Substitutions in an antibody Fv against an Actinomycetota anti-sigma factor

Target, anti-sigma factor: MSDRISLTIPARAQYTGVATLVLGGIGSRLDLPYERMDDLQLAVLSVLESGAEQEITVEVEAVAGQLRVSLGPLAEGSGSSQGLGRVLDPLVDSFESVQRGGREWLELELSC

Starting Fv: VH: EVQLVQSGAEVKKPGASVKVSCKASGYIFTIYTIHWVRQAPGQGLEWIGGIFPFRRKTYYRRKFQGRVTMTADTSTSTVYMELSSLRSEDTAVYYCARNILPEPGGISALDYWGQGTLVTVSS VL: DVQVTQSPSSLSASVGDRVTITCRSSQSVLDIYGITLLSWYLHKPGKAPQLLIYDVSNRASGVPDRFSGSGSGTDFTLTISSLQPEDFATYYCLQGYSSPATFGQGTKVEIK

In silico complex, binder last:
């Protein structure tokens, strides 16, 4: 069973500090380089700003030297928007919009 | 709703410094760059520089390098621009403005603007 | 630095007129994602500038459809299809591709 951490927060600006702290803790436990931790946090916050409605769930998992981050549920179409893609492309190794339970989620991958 | 609210007008003597604040609300403050633009009387708009609060990274137009300092206080969602060694030609209205996209490699557009802060430099 | 030149510097027009303002950059302002970082602003004395058009041709939220942008390469155009009383202002283009970001010198649209 891989380590997986899940966090659900309201999609409002005052709660983003909680997400930042949790992601910082996860990155420290996985010995992420400083630059990768910043990239991860910035990617997650950008998705929150672009696509979350009432709340968002962030799931983080380390698998075979990769960090997988799932974010959702998102507003329809927001996970595939051109603006978000432009923001994410320099931050993560890859990203993909997927469907989970009939709702859009975004999956990010970073090498660690 | 996104708002940028600036500090009030300032009157300064040549050689002094001024520090203008720009308080942001209604969005995730840290992930957008904030830029400062000024307009001197009878002149066009001039970009001064910008700040990315998330990484505390600053970008200054070369003519202001050494006289301008931009800082951010994430606890209050406020950006500051300090301009030192003031000259009469620094008399202008100073605006803060937000880049439309989080962390872009450039300025796609300045979508929200503060109301402006008049800085008058006179002896 | 990228130089941005507007034409004309001023013009006189009547309500109902079609107005065209051009902006020329000294080099391409197209980024690696295929987005041209050229935007247009309206500015009235005593008010903050207002975004009209971004990425050459995208109308900002709340901007009336009489405003349109076009162009390619280094040549860009703002068009007001039927000038209204509230449109008498100074218009600026901005290139945001290359540091320092640079505004055109402005085009003042005056009532005839």
């Amino acid at each position: 069973m891989s380590d997986r951490i899940s966090l659900t927060i309201p999609a409002r600006a005052q709660y983003t500090g909680v997400a930042t702290l949790v992601l910082g803790g996860i990155g420290s436990r996985l010995d992420l380089p400083y630059e990768r931790m910043d990239d991860l946090q910035l990617a997650v916050l950008s998705v929150l700003e672009s696509g979350a409605e009432q709340e968002i769930t962030v799931e983080v998992e380390a698998v075979a030297g990769q960090l997988r981050v799932s974010l959702g549920p998102l507003a329809e179409g927001s996970g595939s928007s051109q603006g978000l893609g432009r923001v994410l492309d320099p931050l993560v190794d890859s990203f993909e919009s997927v469907q989970r339970g009939g709702r859009e989620w975004l999956e990010l991958e970073l090498s660690c | 709703e996104v708002q940028l609210v600036q500090s009030g007008a300032e009157v300064k003597k040549p050689g002094a410094s001024v520090k203008v604040s720009c308080k942001a609300s209604g969005y995730i403050f840290t992930i957008y760059t904030i830029h400062w633009v000024r307009q001197a009387p009878g002149q066009g708009l001039e970009w001064i520089g910008g700040i990315f609060p998330f990484r505390r990274k600053t970008y200054y137009r070369r003519k202001f390098q050494g006289r301008v300092t931009m800082t951010a206080d994430t606890s209050t969602s406020t950006v500051y621009m300090e301009l030192s060694s003031l000259r009469s030609e620094d008399t202008a209205v100073y605006y803060c403005a937000r880049n439309i996209l989080p962390e872009p490699g450039g300025i796609s557009a300045l979508d929200y603007w503060g109301q402006g802060t008049l800085v008058t430099v006179s002896s | 630095d990228v130089q941005v030149t507007q034409s004309p510097s001023s013009l006189s027009a009547s309500v109902g007129d079609r107005v065209t303002i051009t902006c020329r950059s000294s080099q391409s302002v197209l980024d690696i994602y295929g987005i041209t970082l050229l935007s247009w602003y309206l500015h009235k004395p005593g008010k903050a500038p207002q975004l009209l058009i971004y990425d050459v041709s995208n109308r900002a939220s709340g901007v009336p459809d009489r405003f349109s942008g076009s162009g390619s390469g280094t040549d860009f155009t703002l068009t007001i299809s039927s000038l209204q009383p509230e449109d008498f202002a100074t218009y600026y283009c901005l290139q945001g591709y290359s540091s320092p970001a640079t505004f055109g010198q402005g085009t003042k649209v005056e009532i005839k």

Nothing was measured experimentally; all structures and binding outcomes were computational predictions.

Trial 1. H:Phe54Lys + H:Gly105Thr left predicted binding about unchanged from the starting template (H: and L: mark the sequentially numbered heavy and light chains; target residues have no prefix). In CDR-H2, H:Phe54 had rested against Asp38, Gln41, Leu42 and Leu45. Lysine lost Leu45 but formed a salt bridge to Asp38 and a hydrogen bond to Gln41, while H:Thr105 made no lasting contact. Polar gains may have offset lost packing, though contacts also shifted elsewhere. The template was kept.

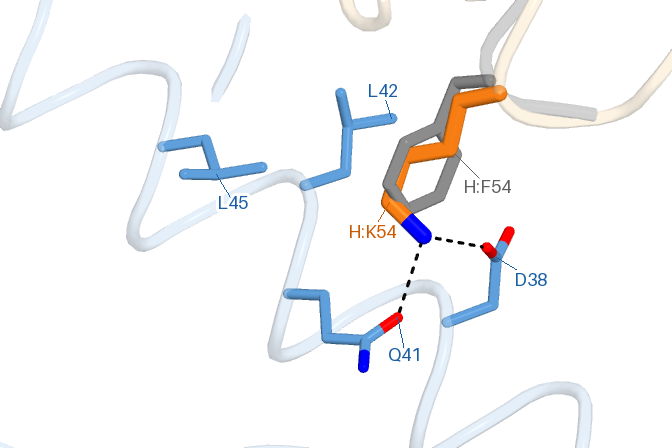
H:Phe54Lys near Asp38, Gln41, Leu42 and Leu45, with the old side chain gray, the new one orange and target residues blue. Each close-up shows one of several predicted models, with close polar atoms joined by dashes; the text counts only contacts that most of the models share.

Trial 2. L:Tyr33Gln against the template: the predicted advantage went to the variant. The CDR-L1 tyrosine had lain against Arg86 and Asp89, hydrogen-bonding to the latter. Glutamine gave up Asp89, stayed against Arg86 and hydrogen-bonded to its backbone. Arg86 also gained contact with H:Leu101 and a salt bridge to L:Asp55, suggesting that the slimmer amide let neighboring loops settle around it. The variant became the template.

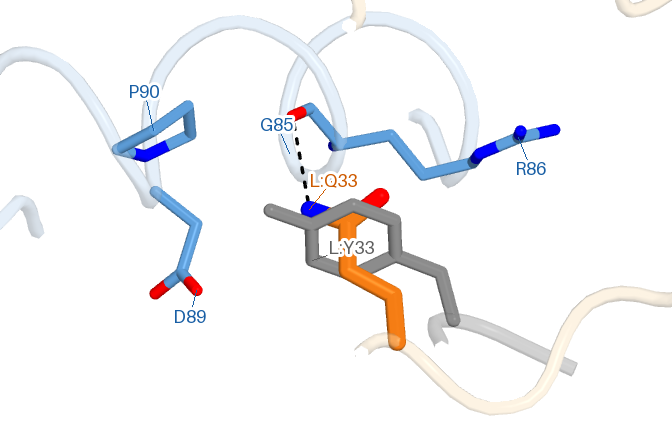
L:Tyr33Gln beside Gly85, Arg86, Asp89 and Pro90.

Trial 3. H:Ile28Lys was predicted to bind far worse than the template. In CDR-H1, isoleucine had contacted Leu48 and Glu49, with a backbone hydrogen bond to Glu49. The variant could not be placed reliably on the target, so its contacts were unknown. A long, charged side chain probably suited this partly hydrophobic site poorly, despite the nearby glutamate. It was discarded.

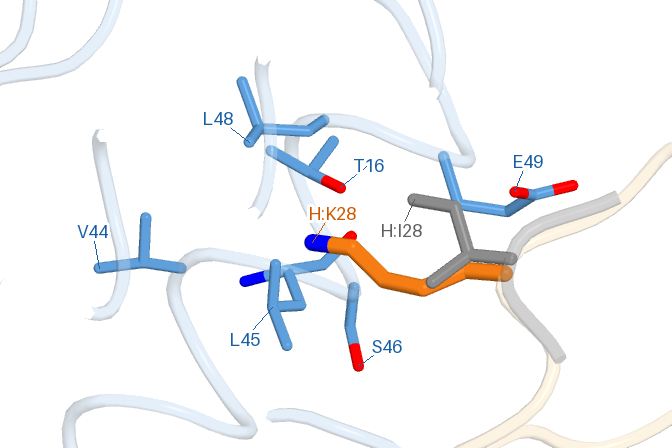
H:Ile28Lys laid onto the template's pose, near Thr16, Leu45, Leu48 and Glu49.

Trial 4. L:Gln33Met + L:Ile35Glu weakened predicted binding relative to the template. Methionine touched Arg86 and Asp89, but its side chain could not donate the hydrogen bond to the Arg86 backbone. L:Glu35 lay against Arg86 as isoleucine had, without forming a salt bridge, and H:Leu101 lost contact with Arg86. The missing hydrogen bond was a plausible cause, but neither substitution was isolated. Both were dropped.

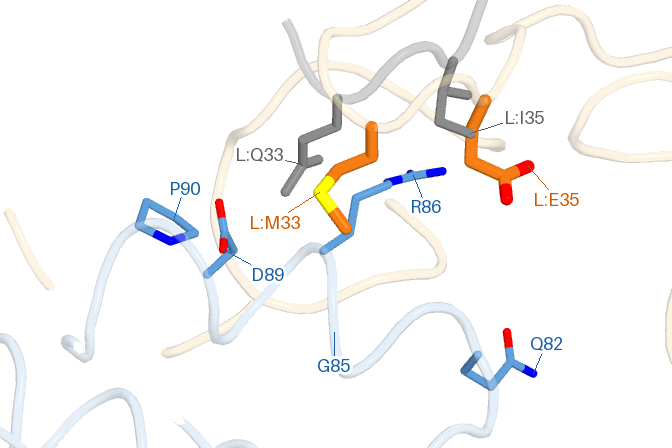
L:Gln33Met + L:Ile35Glu near Gln82, Arg86 and Asp89.

Trial 5. H:Thr30Leu + H:Ser108Asp against the template: the prediction favored the variant. In CDR-H3, serine had only grazed Arg86, whereas aspartate formed a salt bridge with it, and the L:Asp55 bridge disappeared. H:Leu30, like threonine before it, scarcely reached Leu45. The new charge pair seemed the likelier explanation, although the substitutions were not separated. Both entered the template.

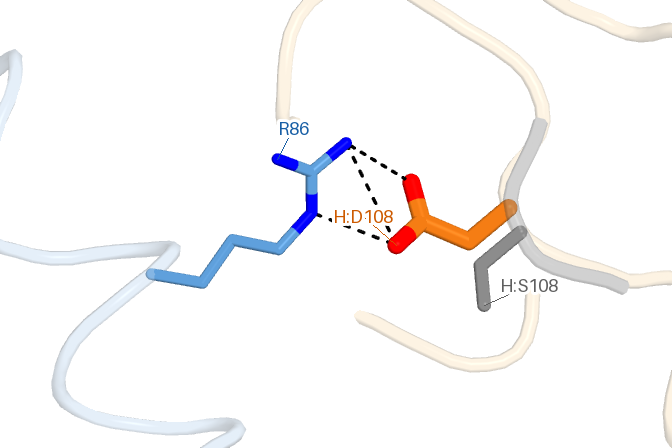
H:Ser108Asp beside Arg86.

Trial 6. H:Ile28Trp + H:Phe54Lys was predicted to bind far worse than the template. Tryptophan kept the contacts with Thr16, Leu48 and Glu49 and spread onto Ala11, Arg12, Ala13 and Leu45, but lost the backbone hydrogen bond to Glu49. H:Lys54 made the same contacts as in trial 1, which had been a tie. Suspicion therefore fell, without proof, on the bulky indole displacing CDR-H1. Neither substitution was kept.

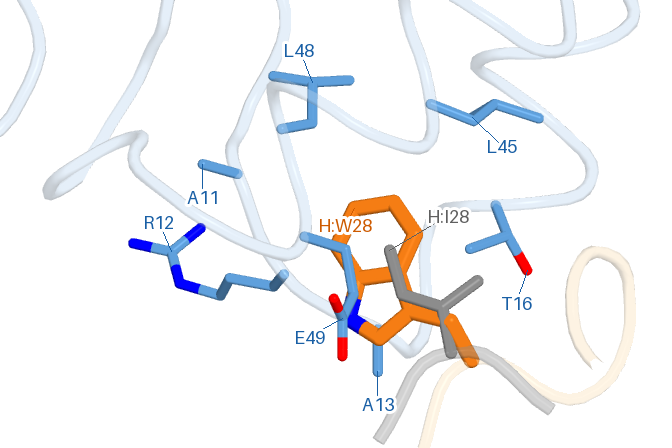
H:Ile28Trp among Ala11, Arg12, Ala13, Thr16, Leu45, Leu48 and Glu49.

Trial 7. H:Glu103Arg improved predicted binding relative to the template. The CDR-H3 glutamate had made no stable contact; arginine hydrogen-bonded to the Arg86 backbone, despite bringing like charges close together. The L:Asp55 salt bridge to Arg86 returned and that of L:Asp31 was lost. L:Gln33 also lost a hydrogen bond to Arg86 but kept its bond to the backbone. The gains apparently outweighed the repulsion and losses, and the variant became the template.

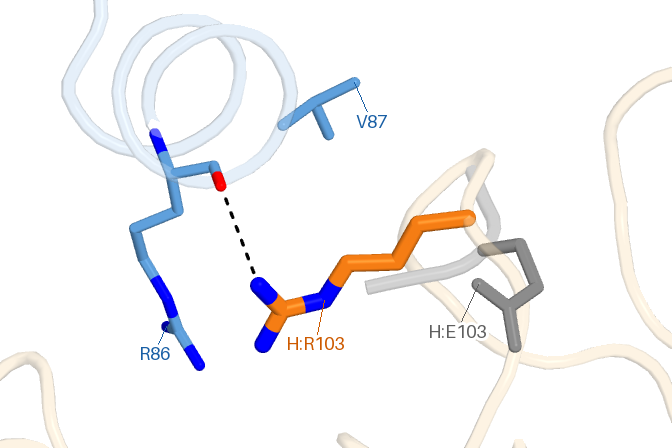
H:Glu103Arg beside Arg86 and Val87.

Trial 8. L:Gln33Tyr against the template: a large predicted advantage went to the template. The restored tyrosine touched only Asp89, giving up glutamine's packing against Arg86 and the hydrogen bond to its backbone. As in trial 2, holding Arg86 appeared more valuable than reaching Asp89. Glutamine stayed.

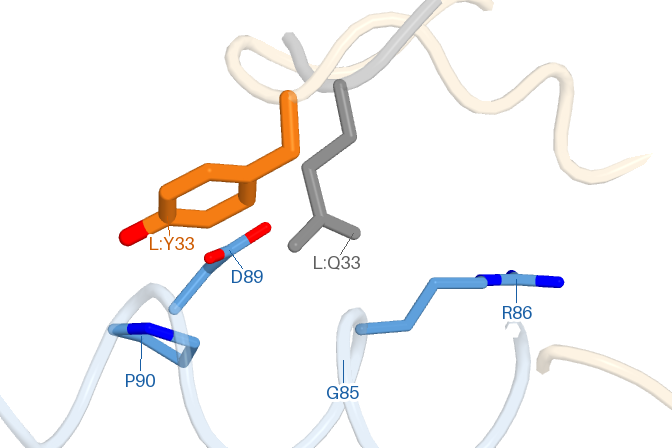
L:Gln33Tyr beside Gly85, Arg86, Asp89 and Pro90.

Trial 9. H:Tyr27Phe was predicted to bind about as well as the template. Either ring merely brushed Glu49 from CDR-H1, so the hydroxyl probably contributed little to the interface. The template was unchanged.

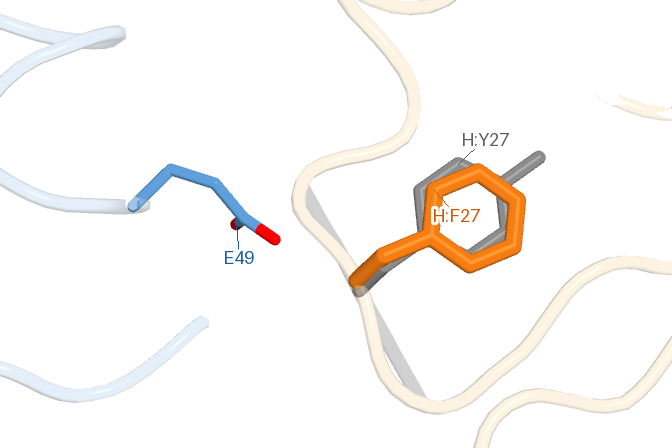
H:Tyr27Phe near Glu49.

Trial 10. L:Asp55Tyr left predicted binding roughly level with the template. The CDR-L2 salt bridge to Arg86 became a hydrogen bond. L:Asp31 regained its bridge to Arg86, H:Leu101 reached Val87, and H:Arg103 exchanged its hydrogen bond to the Arg86 backbone for packing against that residue. These changes seemed to cancel, and aspartate was retained.

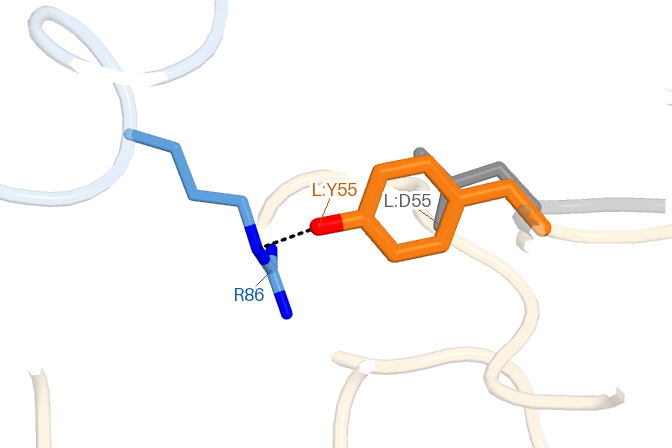
L:Asp55Tyr beside Arg86.

Trial 11. L:Gln33Phe against the template: the prediction strongly favored the template. Phenylalanine lost the hold on Arg86 and found no lasting contact in its place. Like methionine and tyrosine, it failed to reproduce glutamine's hydrogen bond to the target backbone, which pointed to a need for a flexible, well-placed donor here. It was discarded.

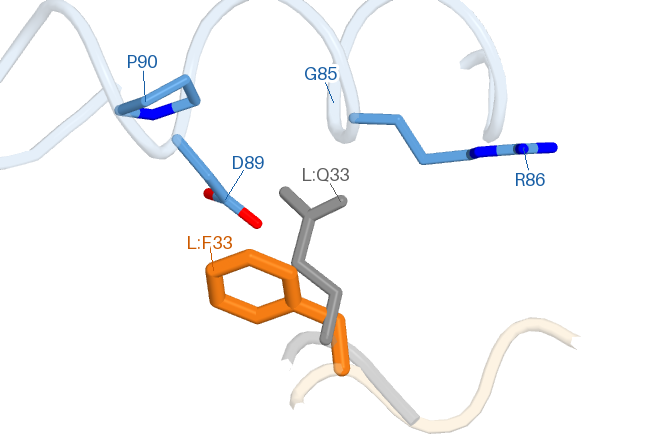
L:Gln33Phe beside Gly85, Arg86, Asp89 and Pro90.

Trial 12. H:Tyr32Leu was predicted to bind far worse than the template. The CDR-H1 tyrosine had rested on Glu49, while the shorter leucine made no persistent contact. H:Leu101 also lost its packing against Arg86, and H:Arg103 its hydrogen bond there, so the ring may have helped position CDR-H3 as well. Tyrosine stayed.

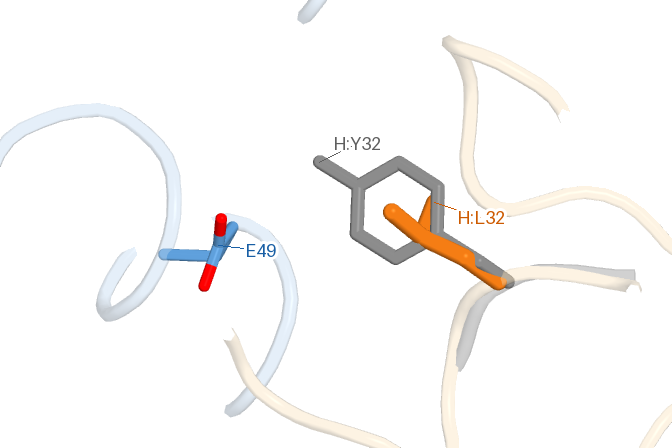
H:Tyr32Leu near Glu49.

Trial 13. L:Leu37Trp greatly weakened predicted binding relative to the template. The CDR-L1 leucine had only skimmed Arg86, and tryptophan made no stable contact. The losses appeared elsewhere: the H:Asp108 salt bridge to Arg86, and the packing and backbone hydrogen bond between L:Gln33 and Arg86. The large ring probably crowded the residues around that arginine. It was not carried forward.

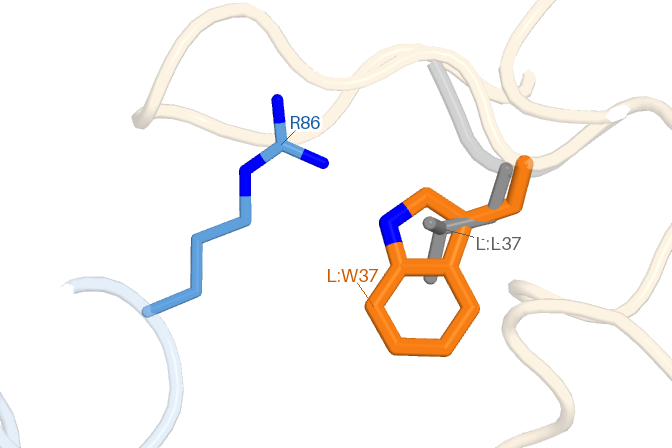
L:Leu37Trp near Arg86.

Trial 14. H:Arg55Tyr against the template: the prediction was roughly a tie. In CDR-H2, arginine had lain against Asp38 and formed a salt bridge with it. Tyrosine kept the packing and extended it to Leu42, which may have compensated for the lost charge pair. The template was kept.

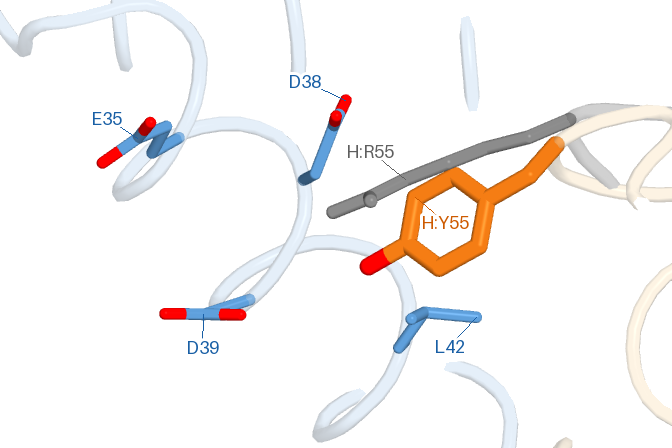
H:Arg55Tyr near Glu35, Asp38, Asp39 and Leu42.

The best design was the template from trial 7, carrying H:Thr30Leu + H:Glu103Arg + H:Ser108Asp + L:Tyr33Gln. It was predicted to bind far better than the starting Fv, and its interface was modelled with confidence.

Final Fv: VH: EVQLVQSGAEVKKPGASVKVSCKASGYIFLIYTIHWVRQAPGQGLEWIGGIFPFRRKTYYRRKFQGRVTMTADTSTSTVYMELSSLRSEDTAVYYCARNILPRPGGIDALDYWGQGTLVTVSS VL: DVQVTQSPSSLSASVGDRVTITCRSSQSVLDIQGITLLSWYLHKPGKAPQLLIYDVSNRASGVPDRFSGSGSGTDFTLTISSLQPEDFATYYCLQGYSSPATFGQGTKVEIK

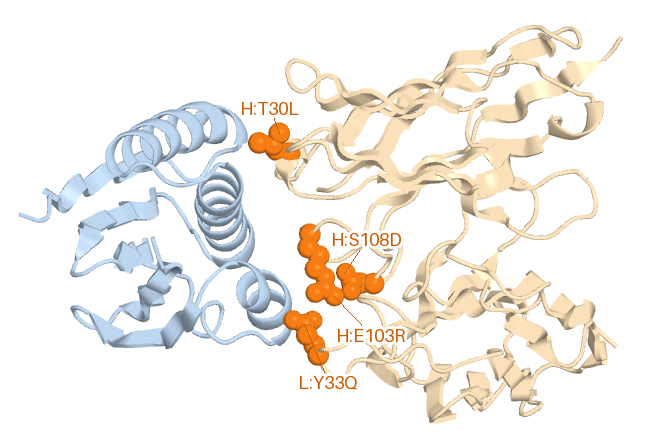
The final complex, with the target pale blue, the binder pale orange and side chains that differ from the start as orange spheres.

Overall, the predictions favored a binder that surrounded Arg86 and engaged both its side chain and its backbone. L:Gln33 and H:Arg103 supplied flexible hydrogen-bond donors for the backbone, while H:Asp108 and L:Asp55 paired with the charge, although tyrosine could stand in for the latter. H:Leu101, H:Pro102 and L:Ile35 added nonpolar packing around Arg86 and Val87.

At the patch around Leu48 and Glu49, they favored compact, hydrophobic H:Ile28 with its backbone hydrogen bond, and aromatic H:Tyr32. The patch of Asp38, Gln41 and Leu42 appeared more tolerant, accepting aromatic or positively charged residues at H:54 and H:55. The predictions argued against lysine and probably tryptophan at H:28, leucine at H:32, aromatic rings and probably methionine at L:33, and tryptophan at L:37. Preserving hydrogen bonds involving the backbone was a better guide to predicted binding than enlarging side chains or simply matching charges.